A tryptophan on a loop of adenosylcobinamide kinase from Bacteroidota is the landmark of the site addressed here by a 63-residue minibinder. All structures and binding effects below are computed, and none of these binders was made or assayed.

Target sequence: MPFYLFPLIFNYMAIIHCITGGQRSGKSSYAQQLALQASSSPHYIATARVWDAEFEQRISRHKTDRDHRWTNHEIEIHISSAPIHNSVAVLDCITLWLTNIFTDCAYSADDTLAIAKQEWNTFVEIPAEIFVVTNEIGMGTHAETQIGRTFTDIQGWMNQYIATHAQTVTCMISGIPLQLK

Starting binder: MTQEELMERMLRRAKRGGEGMAIALLVLVDELSEPYFDSEEELEAFQAEFRRRFEEWERRARQ

Structure prediction before any mutation:
């Protein structure tokens, strides 16, 4: 088989590296470290939605690029609109992205998953190397309400869906990466 | 802004947005605001108190 047919196949799709873990596990820092190892000019896609201007000012100064190597994007829903073709990117994070969709869908699980999967399917068509940050929020948690249980399920189901697209899956445990795939 | 003022703003937003928003706010505080708190223990205590107040509000709202 001619060599160039393999590069054509690689140019069609994203190379996805999924980094997951619990609270305070070092996920975001590790994803950013890997992106900097892969590129001198990586992209950072923040999915956090602005909800309070004063709060945002206080925390976003620590989100703000202190290192000019990064190109920052703020994308709440349509992550496939990110201008990251042929680049290295961090998507931070799936949990906040899902909460944005969940809220916009009036907390419908089926609608949230349908929109998230449709958007994800378009996103992975971008020829880029993408370090995707998500959370394991269902491990050891008790959701007392139907809405909370529903969101925990959505996160779990979407993590599984993303993992099927990922070339690697790493779980961060106490700042230590454990490669699962 | 004091930690109590932050707590009240987060609770107000979560009461409008429900459990999904409460989860997002907890993730946001954990991922993006660590210099706002003097220690890991202080942040954990804040998050635990937020969860406690929000769950209590939800429980009363269902009754």
């Amino acid at each position: 088989m001619p060599f160039y047919l393999f590069p054509l196949i690689f140019n069609y799709m994203a190379i996805i590296h999924c980094i997951t873990g619990g609270q305070r596990s070092g996920k975001s820092s590790y994803a950013q470290q890997l992106a900097l190892q892969a590129s001198s000019s990586p992209h950072y896609i923040a999915t956090a939605r602005v909800w309070d201007a004063e709060f945002e000012q206080r925390i976003s100064r620590h989100k703000t690029d202190r290192d000019h190597r990064w190109t920052n994007h703020e994308i709440e829903i349509h992550i496939s609109s990110a201008p990251i073709h042929n680049s290295v990117a961090v998507l931070d994070c799936i949990t906040l992205w899902l909460t944005n969709i969940f809220t916009d869908c009036a907390y419908s699980a089926d609608d949230t998953l349908a929109i998230a999967k449709q958007e994800w399917n378009t996103f992975v068509e971008i020829p880029a190397e993408i370090f995707v940050v998500t959370n394991e929020i269902g491990m050891g948690t008790h959701a007392e309400t139907q809405i909370g249980r529903t969101f925990t399920d959505i996160q779990g189901w979407m993590n599984q869906y993303i993992a099927t697209h990922a070339q690697t899956v790493t779980c961060m445990i106490s700042g230590i990466p454990l490669q699962l795939k | 802004m004091t930690q109590e003022e932050l707590m009240e703003r987060m609770l107000r937003r979560a009461k409008r947005g429900g459990e999904g928003m409460a989860i997002a706010l907890l993730v946001l505080v954990d991922e993006l605001s660590e210099p706002y708190f003097d220690s890991e223990e202080e942040l954990e205590a804040f998050q635990a108190e937020f969860r406690r107040r929000f769950e209590e509000w939800e429980r009363r709202a269902r009754q």

The binder's first two helices meet that tryptophan, Trp51, and the second also lies against the target's Thr95, Leu96 and Phe151. Each round makes one replacement in the reference, the best binder so far.

Binder Ala24, on the second helix, only grazes the target's Thr99. What does Ala24Ile do?

Predicted affinity is much higher, and this variant becomes the reference. Isoleucine rests against target Thr99, Phe102 and Tyr107, while the backbone of binder Met21 gains a hydrogen bond to Tyr107. The larger nonpolar side chain probably fills space that alanine leaves empty.

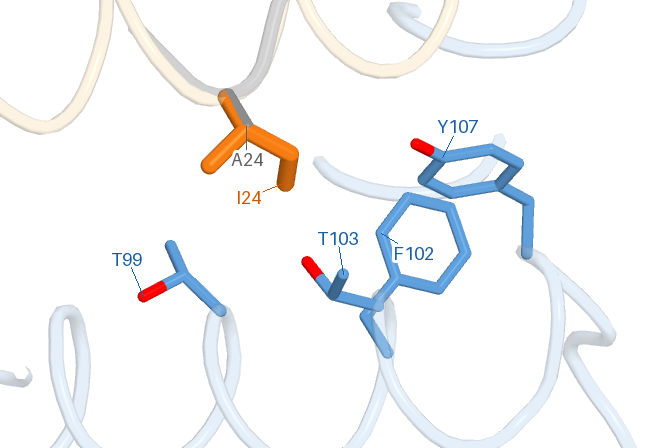
Ala24Ile, with the old binder overlaid on the new pose, shows the old side chain in gray, the new in orange, and target Thr99, Phe102, Thr103 and Tyr107 in blue. Dashes in these pictures mark polar contacts in a single prediction; only those that persist from model to model count as bonds in the text.

Binder Val27 sits against target Thr99, His142 and Phe151. How does Val27Asn fare?

It comes out far behind in the prediction. Asparagine still meets Thr99 and Phe151 but loses His142. Burying an amide beside an aromatic ring likely sacrifices hydrogen bonds to water for little return.

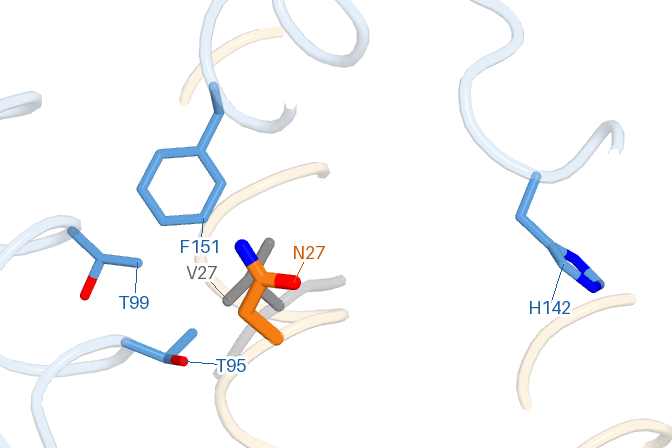
Val27Asn is shown with target Thr95, Thr99, His142 and Phe151.

What follows from Gly20Gln, where the binder's glycine makes only faint contact with target Tyr107 and Ile147?

The variant is expected to be a much weaker binder. Glutamine presses on both residues, but binder Met21 loses its hydrogen bond, and its neighbors Glu19 and Ile23 lose packing. Glycine may allow a close approach that glutamine obstructs.

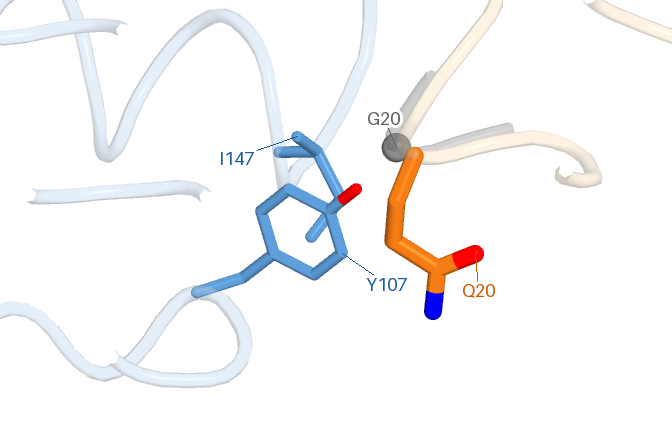
Gly20Gln appears beside target Tyr107 and Ile147.

Binder Ile24 contacts target Thr99, Phe102 and Tyr107. How does Ile24Tyr compare?

Predicted affinity is lower. Tyrosine retains only Thr99, and binder Met21's hydrogen bond to Tyr107 disappears. The space seems to suit a compact aliphatic group better than a long, rigid aromatic one.

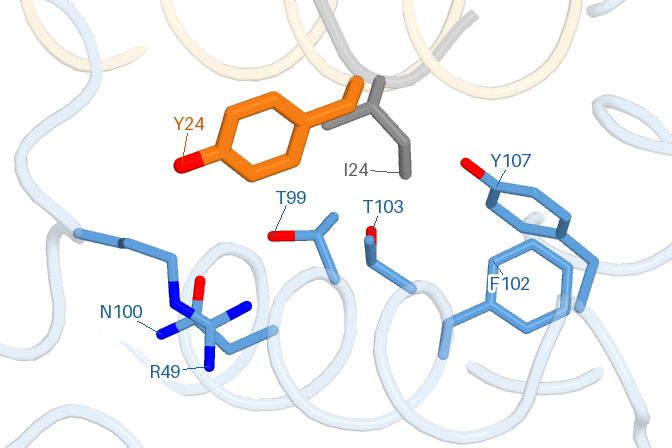
Ile24Tyr is drawn among target residues including Thr99, Phe102 and Tyr107.

Phe37, in a binder loop, brushes the target's Arg24. What is the effect of Phe37Asp?

The prediction is essentially unchanged, and the reference keeps phenylalanine. Aspartate forms a salt bridge with target Arg61, and target Phe55 gains packing, while binder Ile24 leaves Tyr107. These changes may offset one another.

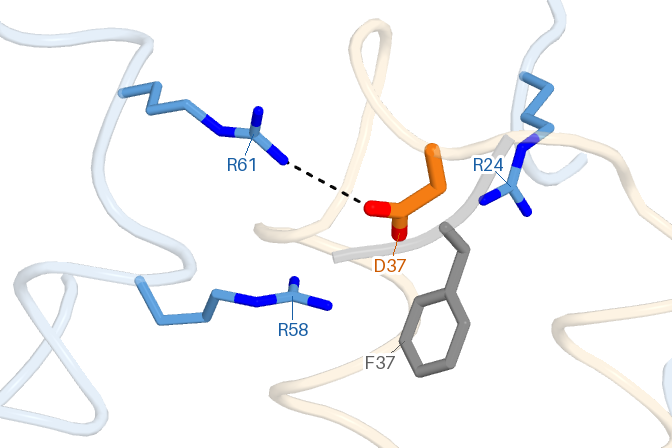
Phe37Asp is shown with target Arg24, Arg58 and Arg61.

Binder Leu28 lies against target Trp51 and Leu96. Where does Leu28Thr land?

It comes out ahead in the prediction and is carried forward. Threonine touches target Phe55 instead, binder Glu31 reaches target Cys93, and the backbone of binder Phe37 hydrogen-bonds to target Arg24. A smaller side chain may let this stretch settle more snugly.

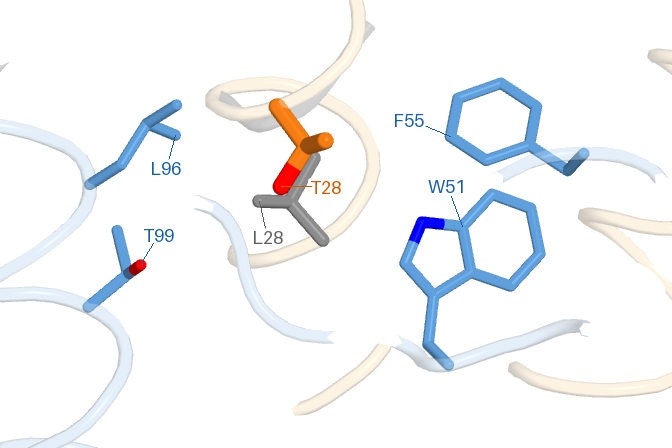
Leu28Thr appears with target Trp51, Phe55, Leu96 and Thr99.

Binder Leu32 nestles against target Ile59, Lys63 and Leu96. What happens with Leu32Ile?

A weaker binder is expected. Of those contacts, isoleucine keeps just a glancing one with Leu96. The two side chains are isomers, so shape probably matters: branching next to the backbone puts the bulk in a different place.

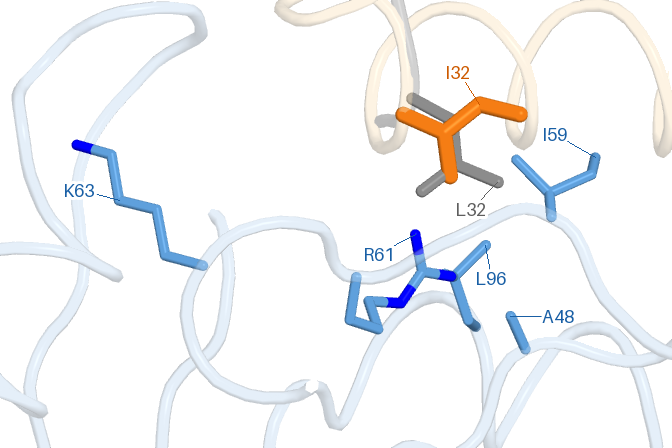
Leu32Ile is drawn among target residues including Ile59, Lys63 and Leu96.

Pro35, in the binder's loop, rests on target Ile59 and His62. How does Pro35Asp turn out?

It falls behind in the prediction. Aspartate makes a salt bridge with target Arg66, but the binder shifts, and its Val27 and Glu31 part from target His142 and Cys93, respectively. Proline's rigid ring may help hold the loop in position.

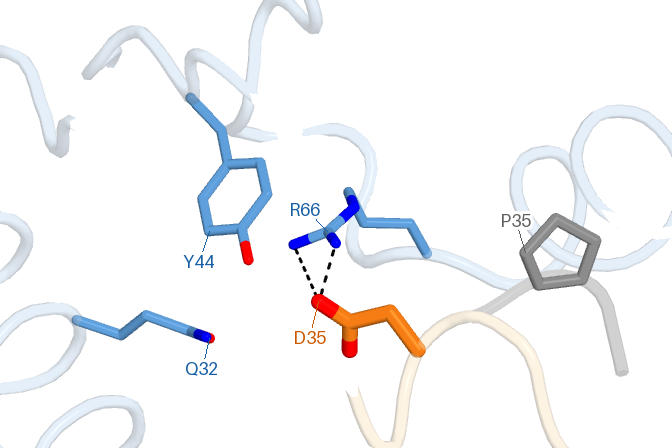
Pro35Asp is shown with target Gln32, Tyr44 and Arg66, the old binder overlaid on the new pose.

Binder Tyr36 leans on target Arg58 and Ile59. What does Tyr36Phe bring?

Predicted affinity is higher, and the replacement joins the reference. Phenylalanine keeps both contacts and adds target Phe55, while binder Thr28 reaches target Leu96. Without its hydroxyl, the ring probably sits more easily in this largely nonpolar patch.

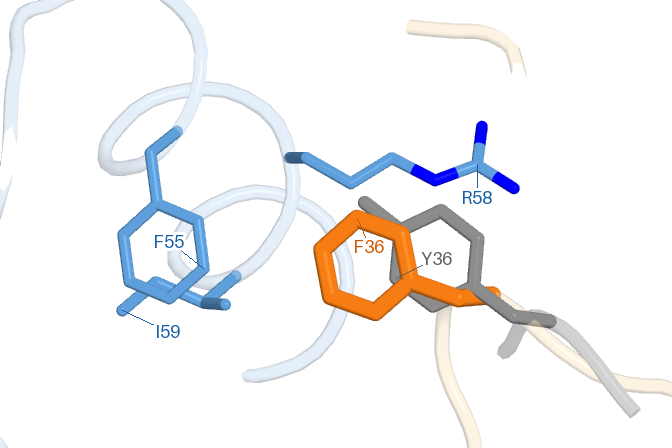
Tyr36Phe appears beside target Phe55, Arg58 and Ile59.

Binder Glu34 has only marginal contact with target Arg24. How does Glu34His fare?

The variant is expected to bind more weakly. Histidine finds no lasting partner, and contacts elsewhere with target Trp51, Phe55 and Leu96 drop away. Losing a negative charge near Arg24 may contribute, though the contacts leave the cause uncertain.

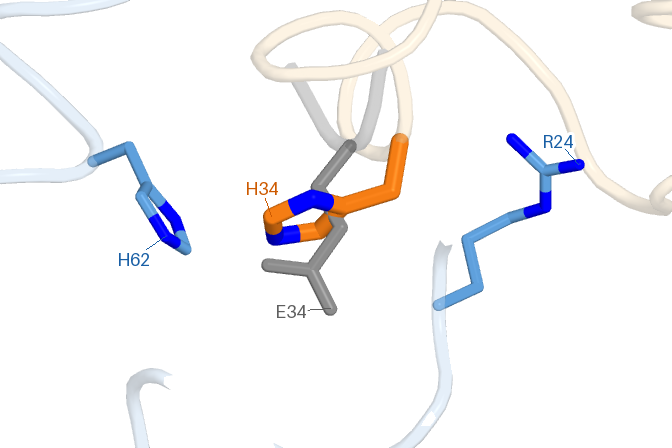
Glu34His is shown with target Arg24 and His62.

In the current reference, binder Ile24 rests on target Thr99. What comes of Ile24Asn?

Predicted affinity is far lower, although asparagine hydrogen-bonds to target Asn100. Taken with alanine and tyrosine, this suggests that the position needs both moderate bulk and nonpolar character.

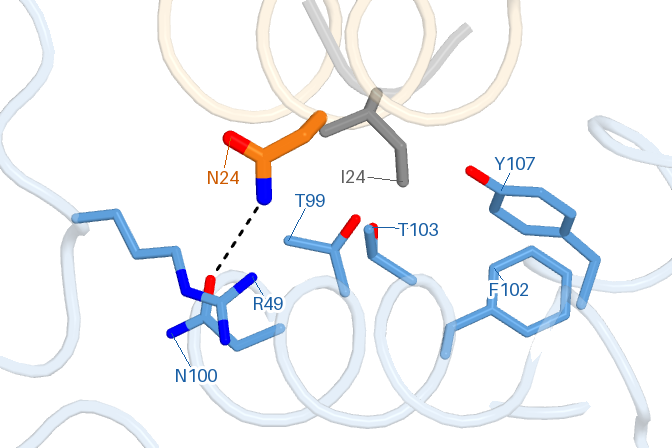
Ile24Asn is drawn among target residues including Thr99, Asn100 and Phe102.

Binder Arg9 lies along target Trp51 and forms salt bridges with Asp52 and Glu54. What does Arg9Lys do?

The two come out about level in the prediction, so arginine stays. Lysine reproduces these contacts, which suggests that either long, positively charged side chain serves.

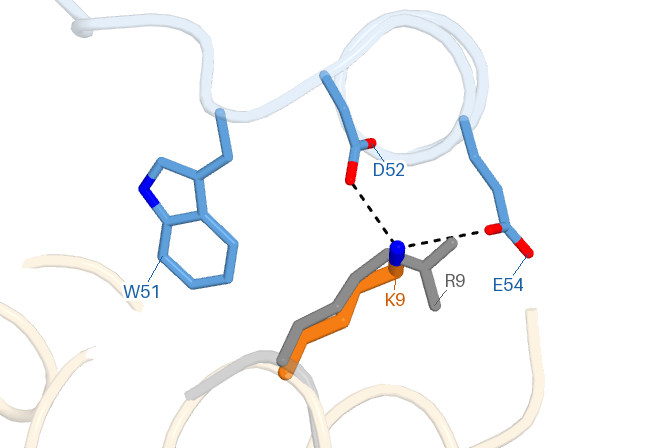
Arg9Lys appears with target Trp51, Asp52 and Glu54.

Binder Glu5 sits near the target's Glu54, which carries the same charge. How does Glu5Phe compare?

It trails the reference in the prediction. The ring lies against Glu54, and binder Glu31 loses its hydrogen bond to target Gln23. Removing a repulsion might be expected to help, so the local contacts do not readily explain the result.

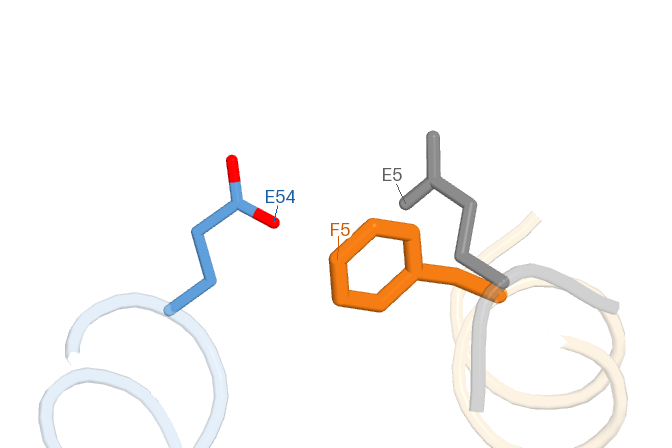
Glu5Phe is shown beside target Glu54.

Binder Phe36 contacts target Phe55, Arg58 and Ile59. What follows from Phe36Asp?

A much weaker binder is expected. Aspartate stays against Arg58 and Ile59, with a backbone hydrogen bond to the former, but loses Phe55. The binder moves, and its Leu6 and Met10 leave target Trp51. A small, charged group probably cannot cover the surface that either aromatic ring does.

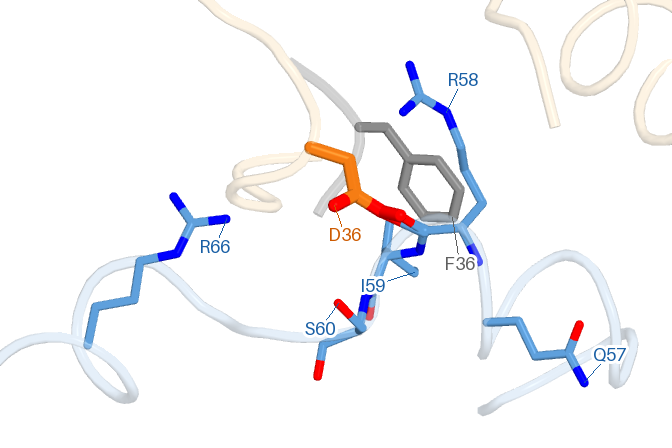
Phe36Asp is drawn with target residues including Arg58 and Ile59, the old binder overlaid on the new pose.

Binder Arg13 flanks the target's Trp51. Where does Arg13Trp land?

Predicted affinity is lower. The new tryptophan keeps that contact and hydrogen-bonds to target Asp52, but binder Leu6 loses Trp51 and binder Met1 loses Phe55. The bulky ring may disturb the seating of the first helix.

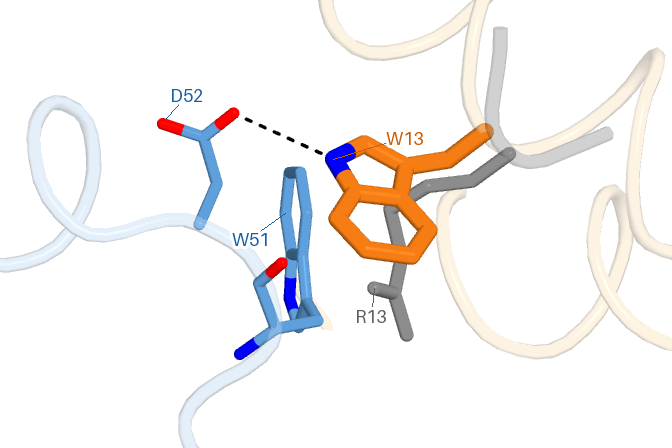
Arg13Trp appears with target Trp51 and Asp52.

Binder Asp30 touches and hydrogen-bonds to target Gln23. What is the effect of Asp30Glu?

Predicted affinity hardly moves, and aspartate is retained. Glutamate bonds to Gln23 through the backbone and adds a hydrogen bond to target His142. The cost of ordering a longer side chain may cancel that gain.

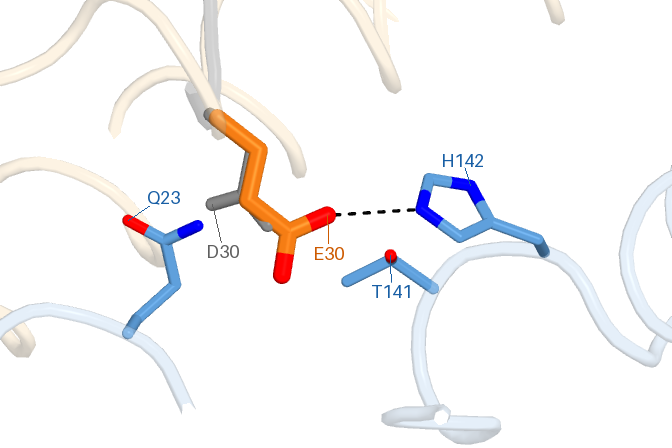
Asp30Glu is shown with target Gln23, Thr141 and His142.

The best design overall is Ala24Ile+Leu28Thr+Tyr36Phe. Its predicted affinity is far higher than the starting binder's, and its interface is modelled with confidence.

Final binder: MTQEELMERMLRRAKRGGEGMAIILLVTVDELSEPFFDSEEELEAFQAEFRRRFEEWERRARQ

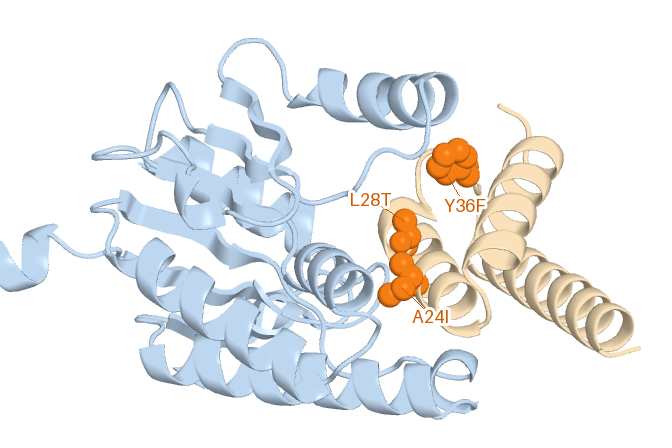
The final complex shows the target in pale blue and the binder in pale orange, with the side chains of Ala24Ile+Leu28Thr+Tyr36Phe as orange spheres.

Against this target, the predictions favor a closely fitted, largely nonpolar second helix. Binder Ile24 and Val27 cover the surface around target Thr99 and Phe151, and Leu32 reaches target Ile59 and Leu96. Smaller residues are preferred at two binder positions: glycine over glutamine at 20, and threonine over leucine at 28. In the following loop, the predictions favor Pro35, then Phe36 against target Phe55, Arg58 and Ile59.

Around this core, binder Leu6, Met10, Arg13 and Leu25 surround target Trp51, and a positive side chain at position 9 pairs with target Asp52 and Glu54. Either acidic residue serves at position 30, beside target Gln23.

The predictions argue against amides at binder positions 24 and 27, aspartate at 35 or 36, isoleucine at 32, and the rings tried at 5, 13, 24 and 34. An added hydrogen bond or salt bridge brings no predicted gain where it comes at the expense of the nonpolar fit.